Substitutions in a minibinder directed at a chytrid small GTPase

The binder covered a mixed surface on a small monomeric GTPase from Chytridiomycota incertae sedis: a strand with accessible backbone groups and a tryptophan, a loop bearing arginine and tyrosine, and a partly hydrophobic helix. The starting design had 63 residues in three helices. All structures and effects described here were computed, and none was measured in the laboratory.

Target sequence: MVATTEAPANTSALEAKKVVVVGSASSGKSALVQRNKSSLKIWCCGGHERYRALLEQFFVGASAVILCFDMLSTQSFQELPFWYNEFKRNSPDALAIIVGTKSDDADSIKVPVQDALKQAKEWSVEFRAVSSKTGMNVTELFDHVMTNLP

Starting binder sequence: MKSEEELKREAKELAEKVARRYKEETGEEFSDDELEGLYEMILSFMTYDKSEQEILDEIDRNQ

Predicted complex (target, then binder):
């Protein structure tokens, strides 16, 4: 049960861990989050945010950060460095993973897996390709996050 | 207790209110991408952490 009552103190006695999912508006992060069946508390944000203080508070207490892009959209991949830098600035001890969505449409892929793997290597994080449409690799992603939280 | 749909509606309304205040105060509009990002962030806060008024207070307090 997600017990969001009146303004709870998120970092208190709850056993559920906070996971932040970020990426451009078109990254497919909403569909990914909707497939989450774990007890994780999922905080989702994309797009340019003009209120820096809110963005900083958004990351407070994050145990993991999913850096989400759409494998069919080079623009969403090009926005990853912004989100990586926000993760490093605000929650550098969190587990970070690059996730490429919409991997089920191989003929339409615009971001080669090799580019994503190169980026992951440069940032010393893992890369995982998932499909929210088919559910491919989504359970494995969240299970991996649960197992490897710091 | 609010439903998921009620929270989404309230978060969208608050995001639009904030964008309108911003335009009144600065003359600048939020792009669609910026408005969507603000909505998502507000929804996360309203789901787990903050009331609408606490979000507004934070917006007014900090840059």
């Amino acid at each position: 049960m997600v017990a969001t009552t009146e303004a709870p103190a998120n970092t208190s006695a709850l056993e559920a861990k906070k996971v932040v999912v970020v990426g451009s508006a078109s990254s497919g992060k909403s569909a990914l989050v909707q497939r989450n069946k774990s007890s994780l508390k999922i905080w989702c944000c994309g797009g340019h945010e003009r209120y820096r203080a809110l963005l900083e508070q958004f990351f407070v207490g994050a145990s993991a950060v999913i850096l989400c892009f759409d494998m069919l959209s080079t623009q969403s991949f090009q926005e990853l460095p912004f989100w990586y830098n926000e993760f490093k600035r605000n929650s550098p001890d969190a587990l970070a993973i690059i996730v490429g969505t919409k991997s089920d449409d191989a003929d339409s892929i615009k971001v080669p897996v090799q580019d994503a793997l190169k980026q992951a290597k440069e940032w010393s994080v893992e890369f995982r390709a998932v499909s929210s449409k088919t559910g491919m690799n989504v359970t494995e992603l969240f299970d991996h996050v649960m197992t490897n939280l710091p | 207790m609010k439903s998921e749909e009620e929270l989404k509606r309230e978060a969208k309304e608050l995001a639009e209110k904030v964008a309108r205040r911003y335009k009144e105060e600065t003359g600048e509009e939020f792009s669609d991408d910026e408005l969507e990002g603000l909505y998502e962030m507000i929804l996360s806060f309203m789901t787990y952490d903050k009331s609408e008024q606490e979000i507004l207070d934070e917006i007014d307090r900090n840059q």

Each mutant was made from, and compared with, the best binder so far, termed the parent.

Changing Phe30 to Met, Ser44 to Asn and Ile59 to Met was expected to hurt. In the parent, Phe30 and Ile59 lay against target Tyr51, while Ser44 hydrogen-bonded to the backbone of target Cys44. The mutant could not be placed reliably on the target, and no single substitution could be blamed.

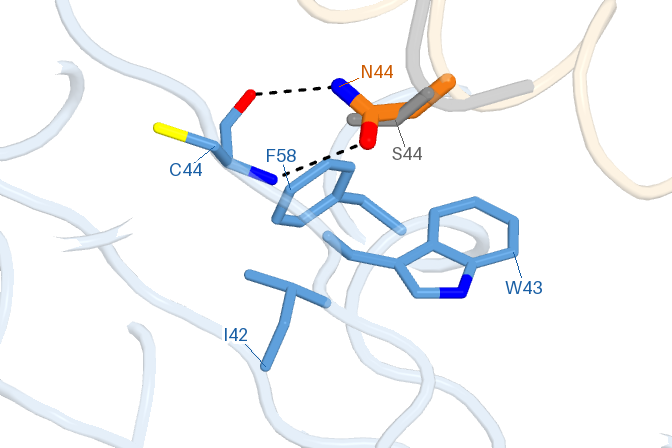
Ser44 to Asn, with the old side chain in gray, the new one in orange, and target Ile42, Trp43, Cys44 and Phe58 in blue. Dashes in these pictures mark polar contacts in a single prediction; the description keeps to bonds found in a majority of the models.

Glu28 to Asp, Glu40 to Gln and Tyr48 to Gln together were expected to hurt badly. The glutamates had formed salt bridges with target Arg50 and Lys29, respectively, and Tyr48 had rested on target Lys41 and Trp43. Shortening one acid, neutralizing the other and removing the ring may have weakened all three sites, although the resulting pose was uncertain.

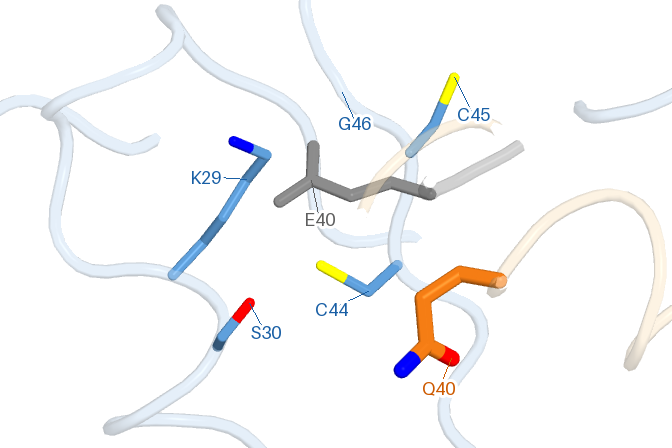
Glu40 to Gln near target Lys29, Cys44 and Gly46.

A mutant combining Val18 to Ile, Glu28 to Ser, Phe45 to Tyr and Asp49 to His was expected to hurt binding. Phe45 had sat among target Trp43, Leu54, Gln57 and Phe58, a largely nonpolar patch where a hydroxyl might be unwelcome, and serine could not preserve the Glu28 salt bridge. No dependable complex emerged to support either explanation.

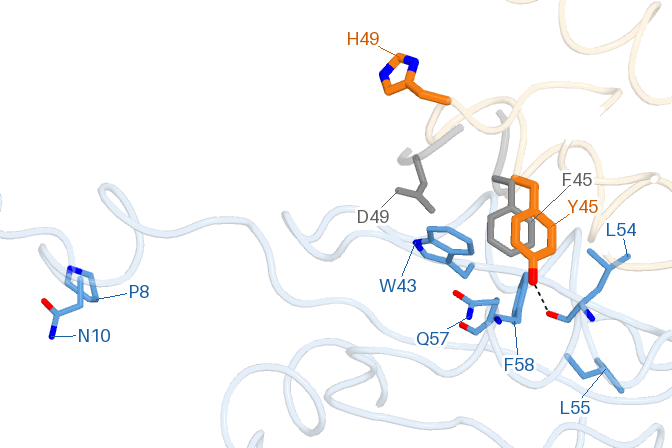
Phe45 to Tyr and Asp49 to His, with target Trp43, Leu54, Gln57 and Phe58.

Lys50 to Tyr, in the loop after the binder's second helix, was expected to help. Tyrosine kept the lysine's hydrogen bond to target Gln57 and added packing against target Trp43. This aromatic contact apparently outweighed the loss of contacts between binder Asp49 and Trp43 and between binder Glu58 and Gln57. The mutant became the parent.

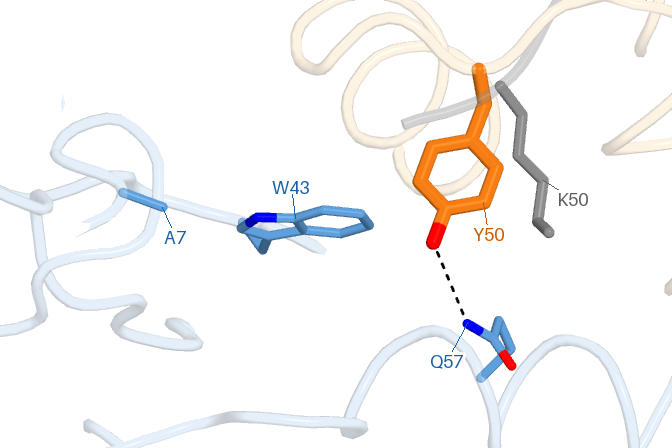
Lys50 to Tyr beside target Trp43 and Gln57.

Introducing Lys12 to Arg, Met41 to Glu and Asn62 to Asp was expected to hurt greatly. Met41, in the second helix, had touched target Cys45, Glu49, Leu54, Leu55 and Phe58. Of these, glutamate retained only Cys45 and Leu54, while adding a hydrogen bond to the target backbone at Gly47. Asp62 bonded to the backbone of target Arg52 and Ala53, and position 12 stayed clear of the interface, leaving the reduced nonpolar packing as a plausible cause.

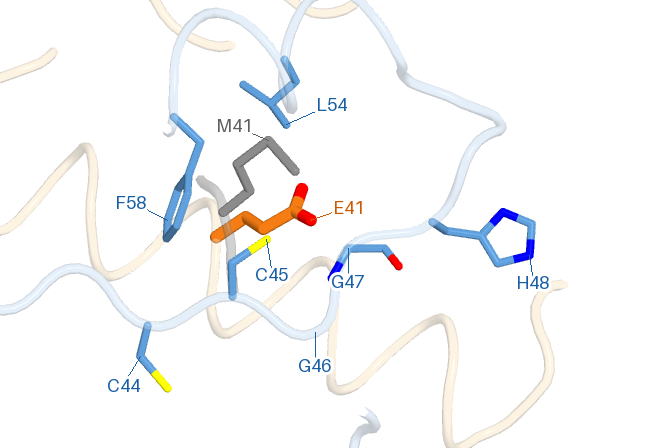
Met41 to Glu among target Cys45, Gly47, Leu54 and Phe58.

On its own, Met41 to Glu was also expected to hurt severely, and its binding geometry was unresolved. In this parent, exchanging methionine's hydrophobic contacts for a charge was evidently costly.

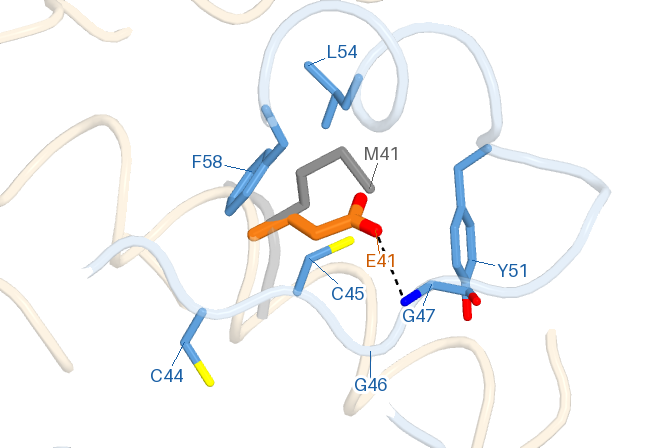
Met41 to Glu, with target Cys45, Tyr51, Leu54 and Phe58.

Glu34 to Asp, Leu38 to Lys, Glu40 to Tyr and Tyr48 to Lys were jointly expected to hurt a great deal. The parent's glutamates had paired with target Arg50 and Lys29, and Leu38 had grazed target Tyr51 and Leu54. A more positive second helix may have suited this partly basic surface poorly, but no trustworthy pose was obtained.

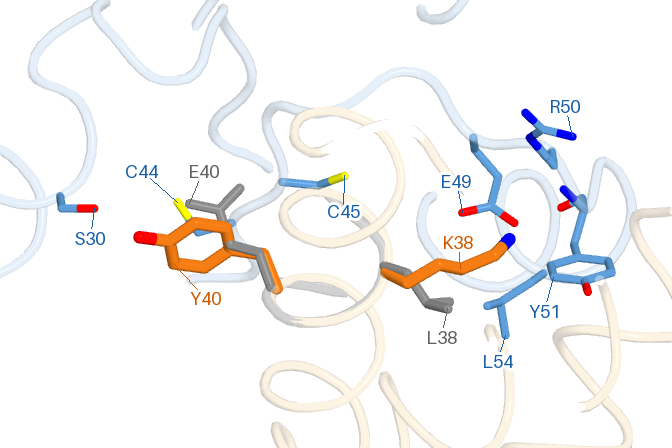
Glu40 to Tyr and Leu38 to Lys, laid onto the parent's pose, near target Ser30, Cys44, Tyr51 and Leu54.

Changing Tyr22 to Phe, Ser44 to Tyr and Tyr48 to Met was expected to hurt considerably. The original residues had hydrogen-bonded to target Arg50, the Cys44 backbone and the Ile42 backbone, respectively. Lost hydroxyls and added bulk beside the target strand could explain the result, though the mutant's placement was doubtful.

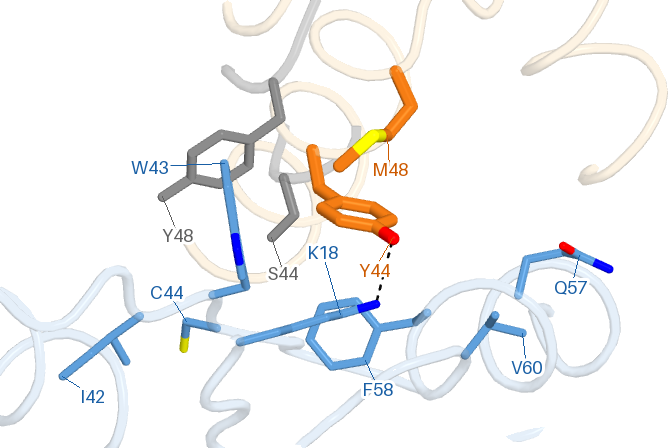
Ser44 to Tyr and Tyr48 to Met, with target Ile42, Trp43 and Cys44.

The combination of Glu34 to Tyr, Glu40 to Met, Met41 to Trp and Phe45 to Glu was expected to hurt badly. It removed the acids paired with target Arg50 and Lys29, enlarged a central side chain and replaced the ring facing target Trp43 and Phe58 with a charge. Its new contacts could not be assigned reliably.

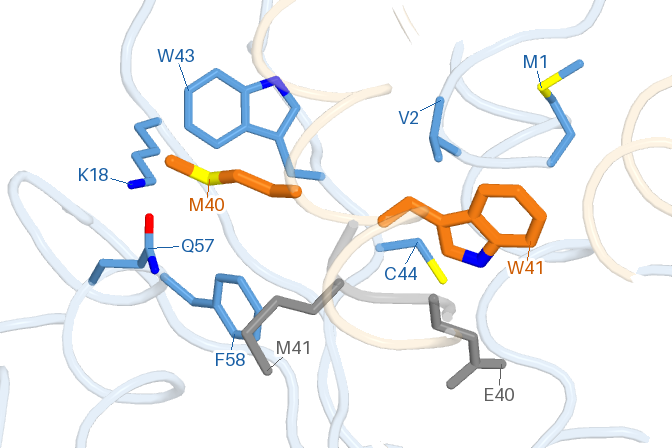
Met41 to Trp and Glu40 to Met, with target Trp43, Cys44, Gln57 and Phe58.

Glu28 to Leu, Glu29 to Asp and Gly37 to Leu were expected to hurt severely as a set. Leucine could not replace the Glu28 salt bridge to target Arg50. Gly37 had just brushed target Cys45 and Gly47, where a larger residue might not fit, but the modelled complex was too uncertain to confirm crowding.

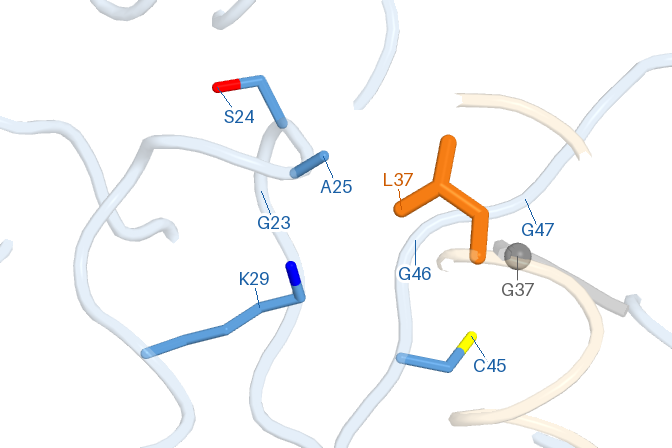
Gly37 to Leu near target Ala25, Cys45, Gly46 and Gly47.

Glu29 to Asp alone was expected to make little difference, and the parent was retained. Both residues hydrogen-bonded to target Arg50 through their own backbone, so side-chain length probably mattered little. This pointed to one or both leucines as the problem in the preceding mutant.

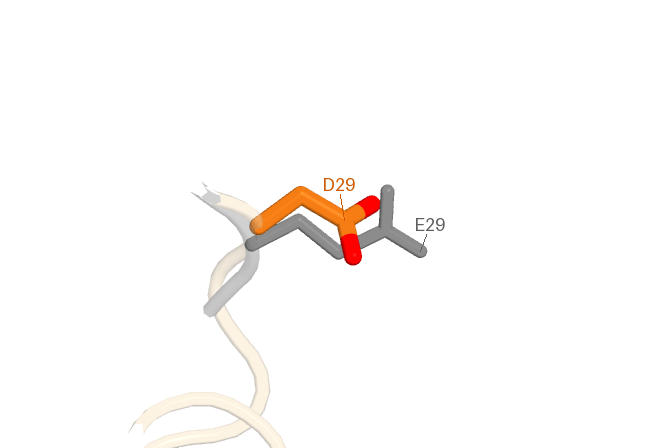
Glu29 to Asp, with no target residue near enough to be drawn.

Together, Phe45 to Tyr, Tyr48 to Arg, Glu58 to Asp and Asn62 to Glu were expected to hurt greatly. The parent's Phe45 and Tyr48 had both leaned on target Trp43, while Glu58 and Asn62 had met the target helix at Leu54 and Ala53. Disturbed aromatic packing was one possible cause, with no credible pose to check it against.

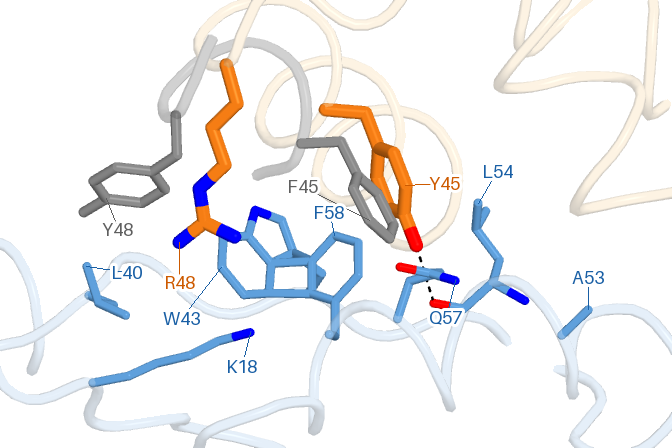
Phe45 to Tyr and Tyr48 to Arg, with target Trp43, Leu54 and Phe58.

Asp33 to Ser, Glu40 to Asp and Asn62 to Glu were expected neither to help nor to hurt overall, and were not kept. Ser33 still bonded to the backbone of target His48, and Glu62 reached that of target Arg52 as well as Ala53. The shorter Asp40 lost the salt bridge to target Lys29, suggesting that this pairing was dispensable or was offset elsewhere.

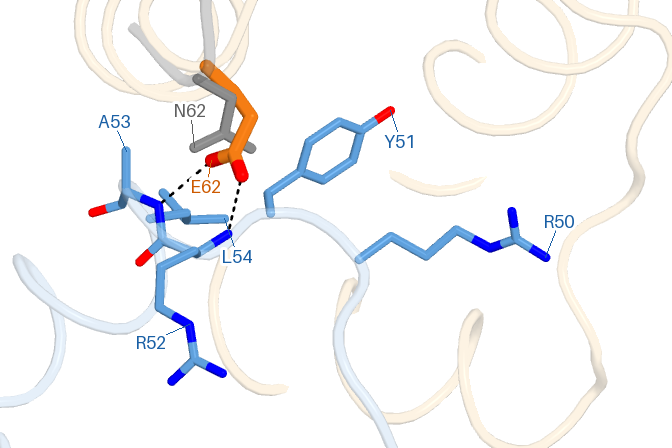
Asn62 to Glu beside target Tyr51, Arg52 and Ala53.

Changing Met41 to Ile, Glu58 to Leu and Asn62 to Ser was expected to help. Ile41 preserved packing against target Cys45, Leu54, Leu55 and Phe58. Leu58 met target Leu54 and Gln57 as glutamate had, perhaps offering a better nonpolar match, and Ser62 hydrogen-bonded to the backbone of target Arg52 and Ala53. Although binder Glu28 and Glu34 lost contacts with target Arg50, as did Asp33 with target His48, all three substitutions were carried forward.

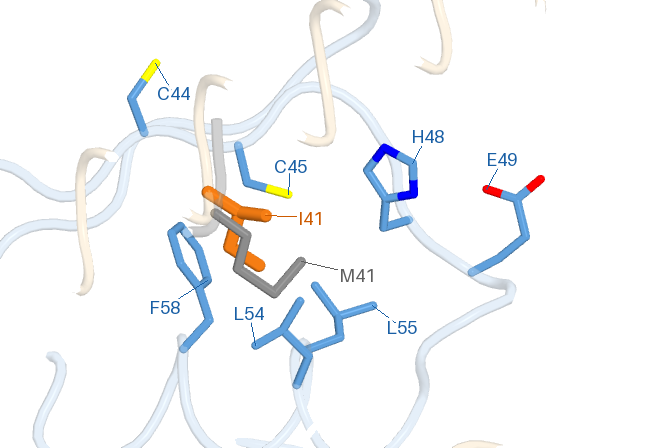
Met41 to Ile among target Cys45, Leu54, Leu55 and Phe58.

A mutant combining Asp32 to Glu, Leu38 to Phe, Ile41 to Glu and Ser62 to Asp was expected to help binding, and became the parent. Phe38 brought a ring against target Tyr51, where leucine had been. Asp62 kept serine's hydrogen bonds and added contact with target Arg52, plausibly because a carboxylate suits the exposed backbone amides at the start of a helix. Binder Glu28 regained its salt bridge, Glu40 lost its bond to target Gly46, and position 32 made no lasting contact. Glu41 gave up packing against target Leu55 and Phe58, and the contacts did not explain why it was tolerated here after being so costly earlier.

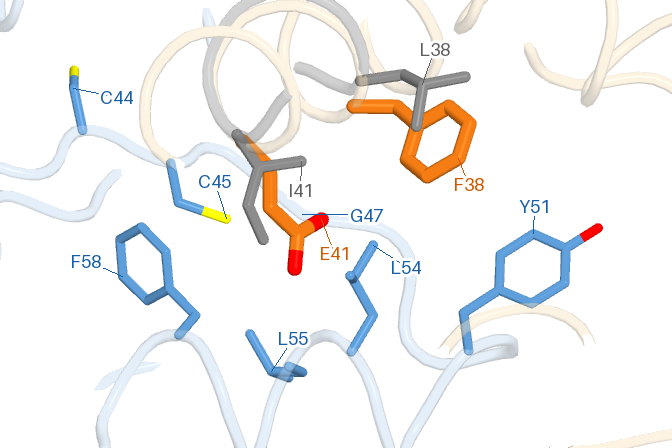
Ile41 to Glu and Leu38 to Phe, with target Cys45, Tyr51 and Leu54.

Val18 to Trp, in the first helix, was expected to hurt badly. Tryptophan kept valine's contact with target Tyr51 and even added a hydrogen bond to it, but binder Ile59 lost its packing against target Leu54. The bulky ring may have unsettled the neighboring helices.

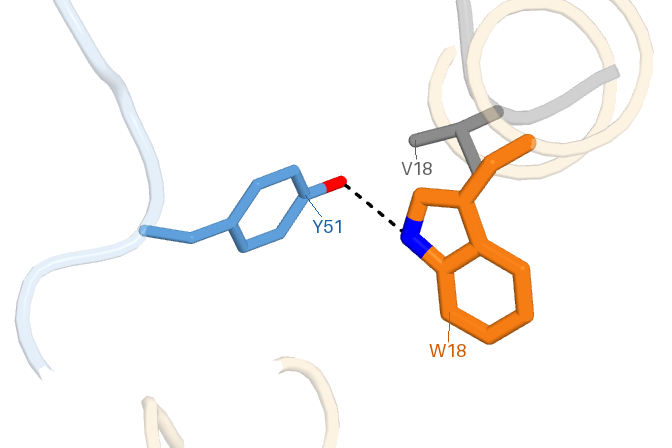
Val18 to Trp beside target Tyr51.

Glu28 to Asp, Tyr48 to Leu and Ile55 to Met were jointly expected to hurt a great deal. Asp28 no longer paired with target Arg50. Leu48 still touched target Trp43, but lost tyrosine's packing against target Lys41 and Ile42 and its hydrogen bond to the Ile42 backbone. Position 55 only grazed target Leu54 with either side chain, making the other two substitutions the likelier causes.

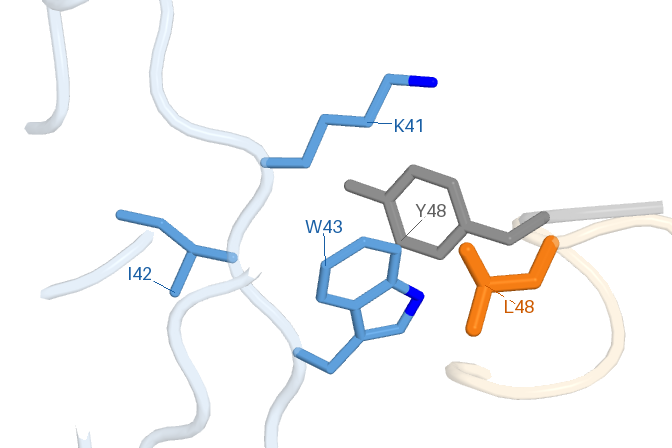
Tyr48 to Leu beside target Lys41, Ile42 and Trp43.

The best design overall carried Asp32 to Glu, Leu38 to Phe, Met41 to Glu, Lys50 to Tyr, Glu58 to Leu and Asn62 to Asp. It was predicted to be far better than the starting binder, and its interface was modelled with confidence.

Final binder sequence: MKSEEELKREAKELAEKVARRYKEETGEEFSEDELEGFYEEILSFMTYDYSEQEILDLIDRDQ

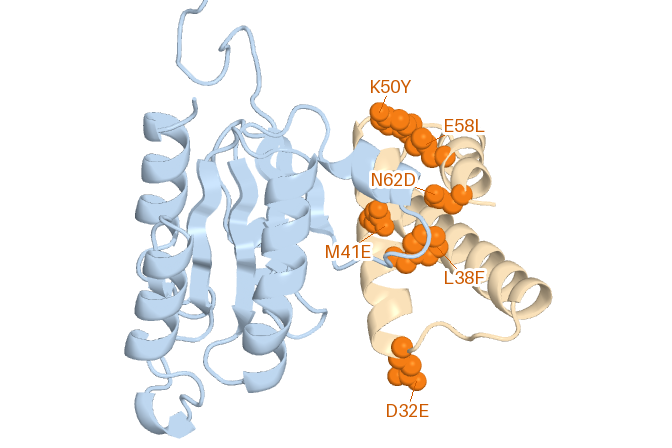
The final complex, with the target in pale blue, the binder in pale orange and side chains that differ from the start as orange spheres.

The predictions favored a binder that surrounded target Trp43 with aromatic residues: Phe45, Tyr48 and Tyr50, the last being the only substitution expected to help in isolation. Binder Ser44 and Tyr48 supplied hydrogen bonds to the target strand. Nonpolar Val18, Phe38, Leu58 and Ile59 covered target Tyr51 and Leu54, binder Tyr22 and Glu28 engaged target Arg50, and a hydrogen-bond acceptor at position 62 met the start of the target helix. Position 41 accepted methionine or isoleucine, but glutamate only alongside certain other changes. The predictions disfavored tryptophan at position 18 and, less conclusively because the substitutions came in groups, bulky residues at 37 or 44 and replacement of Phe45 or Tyr48.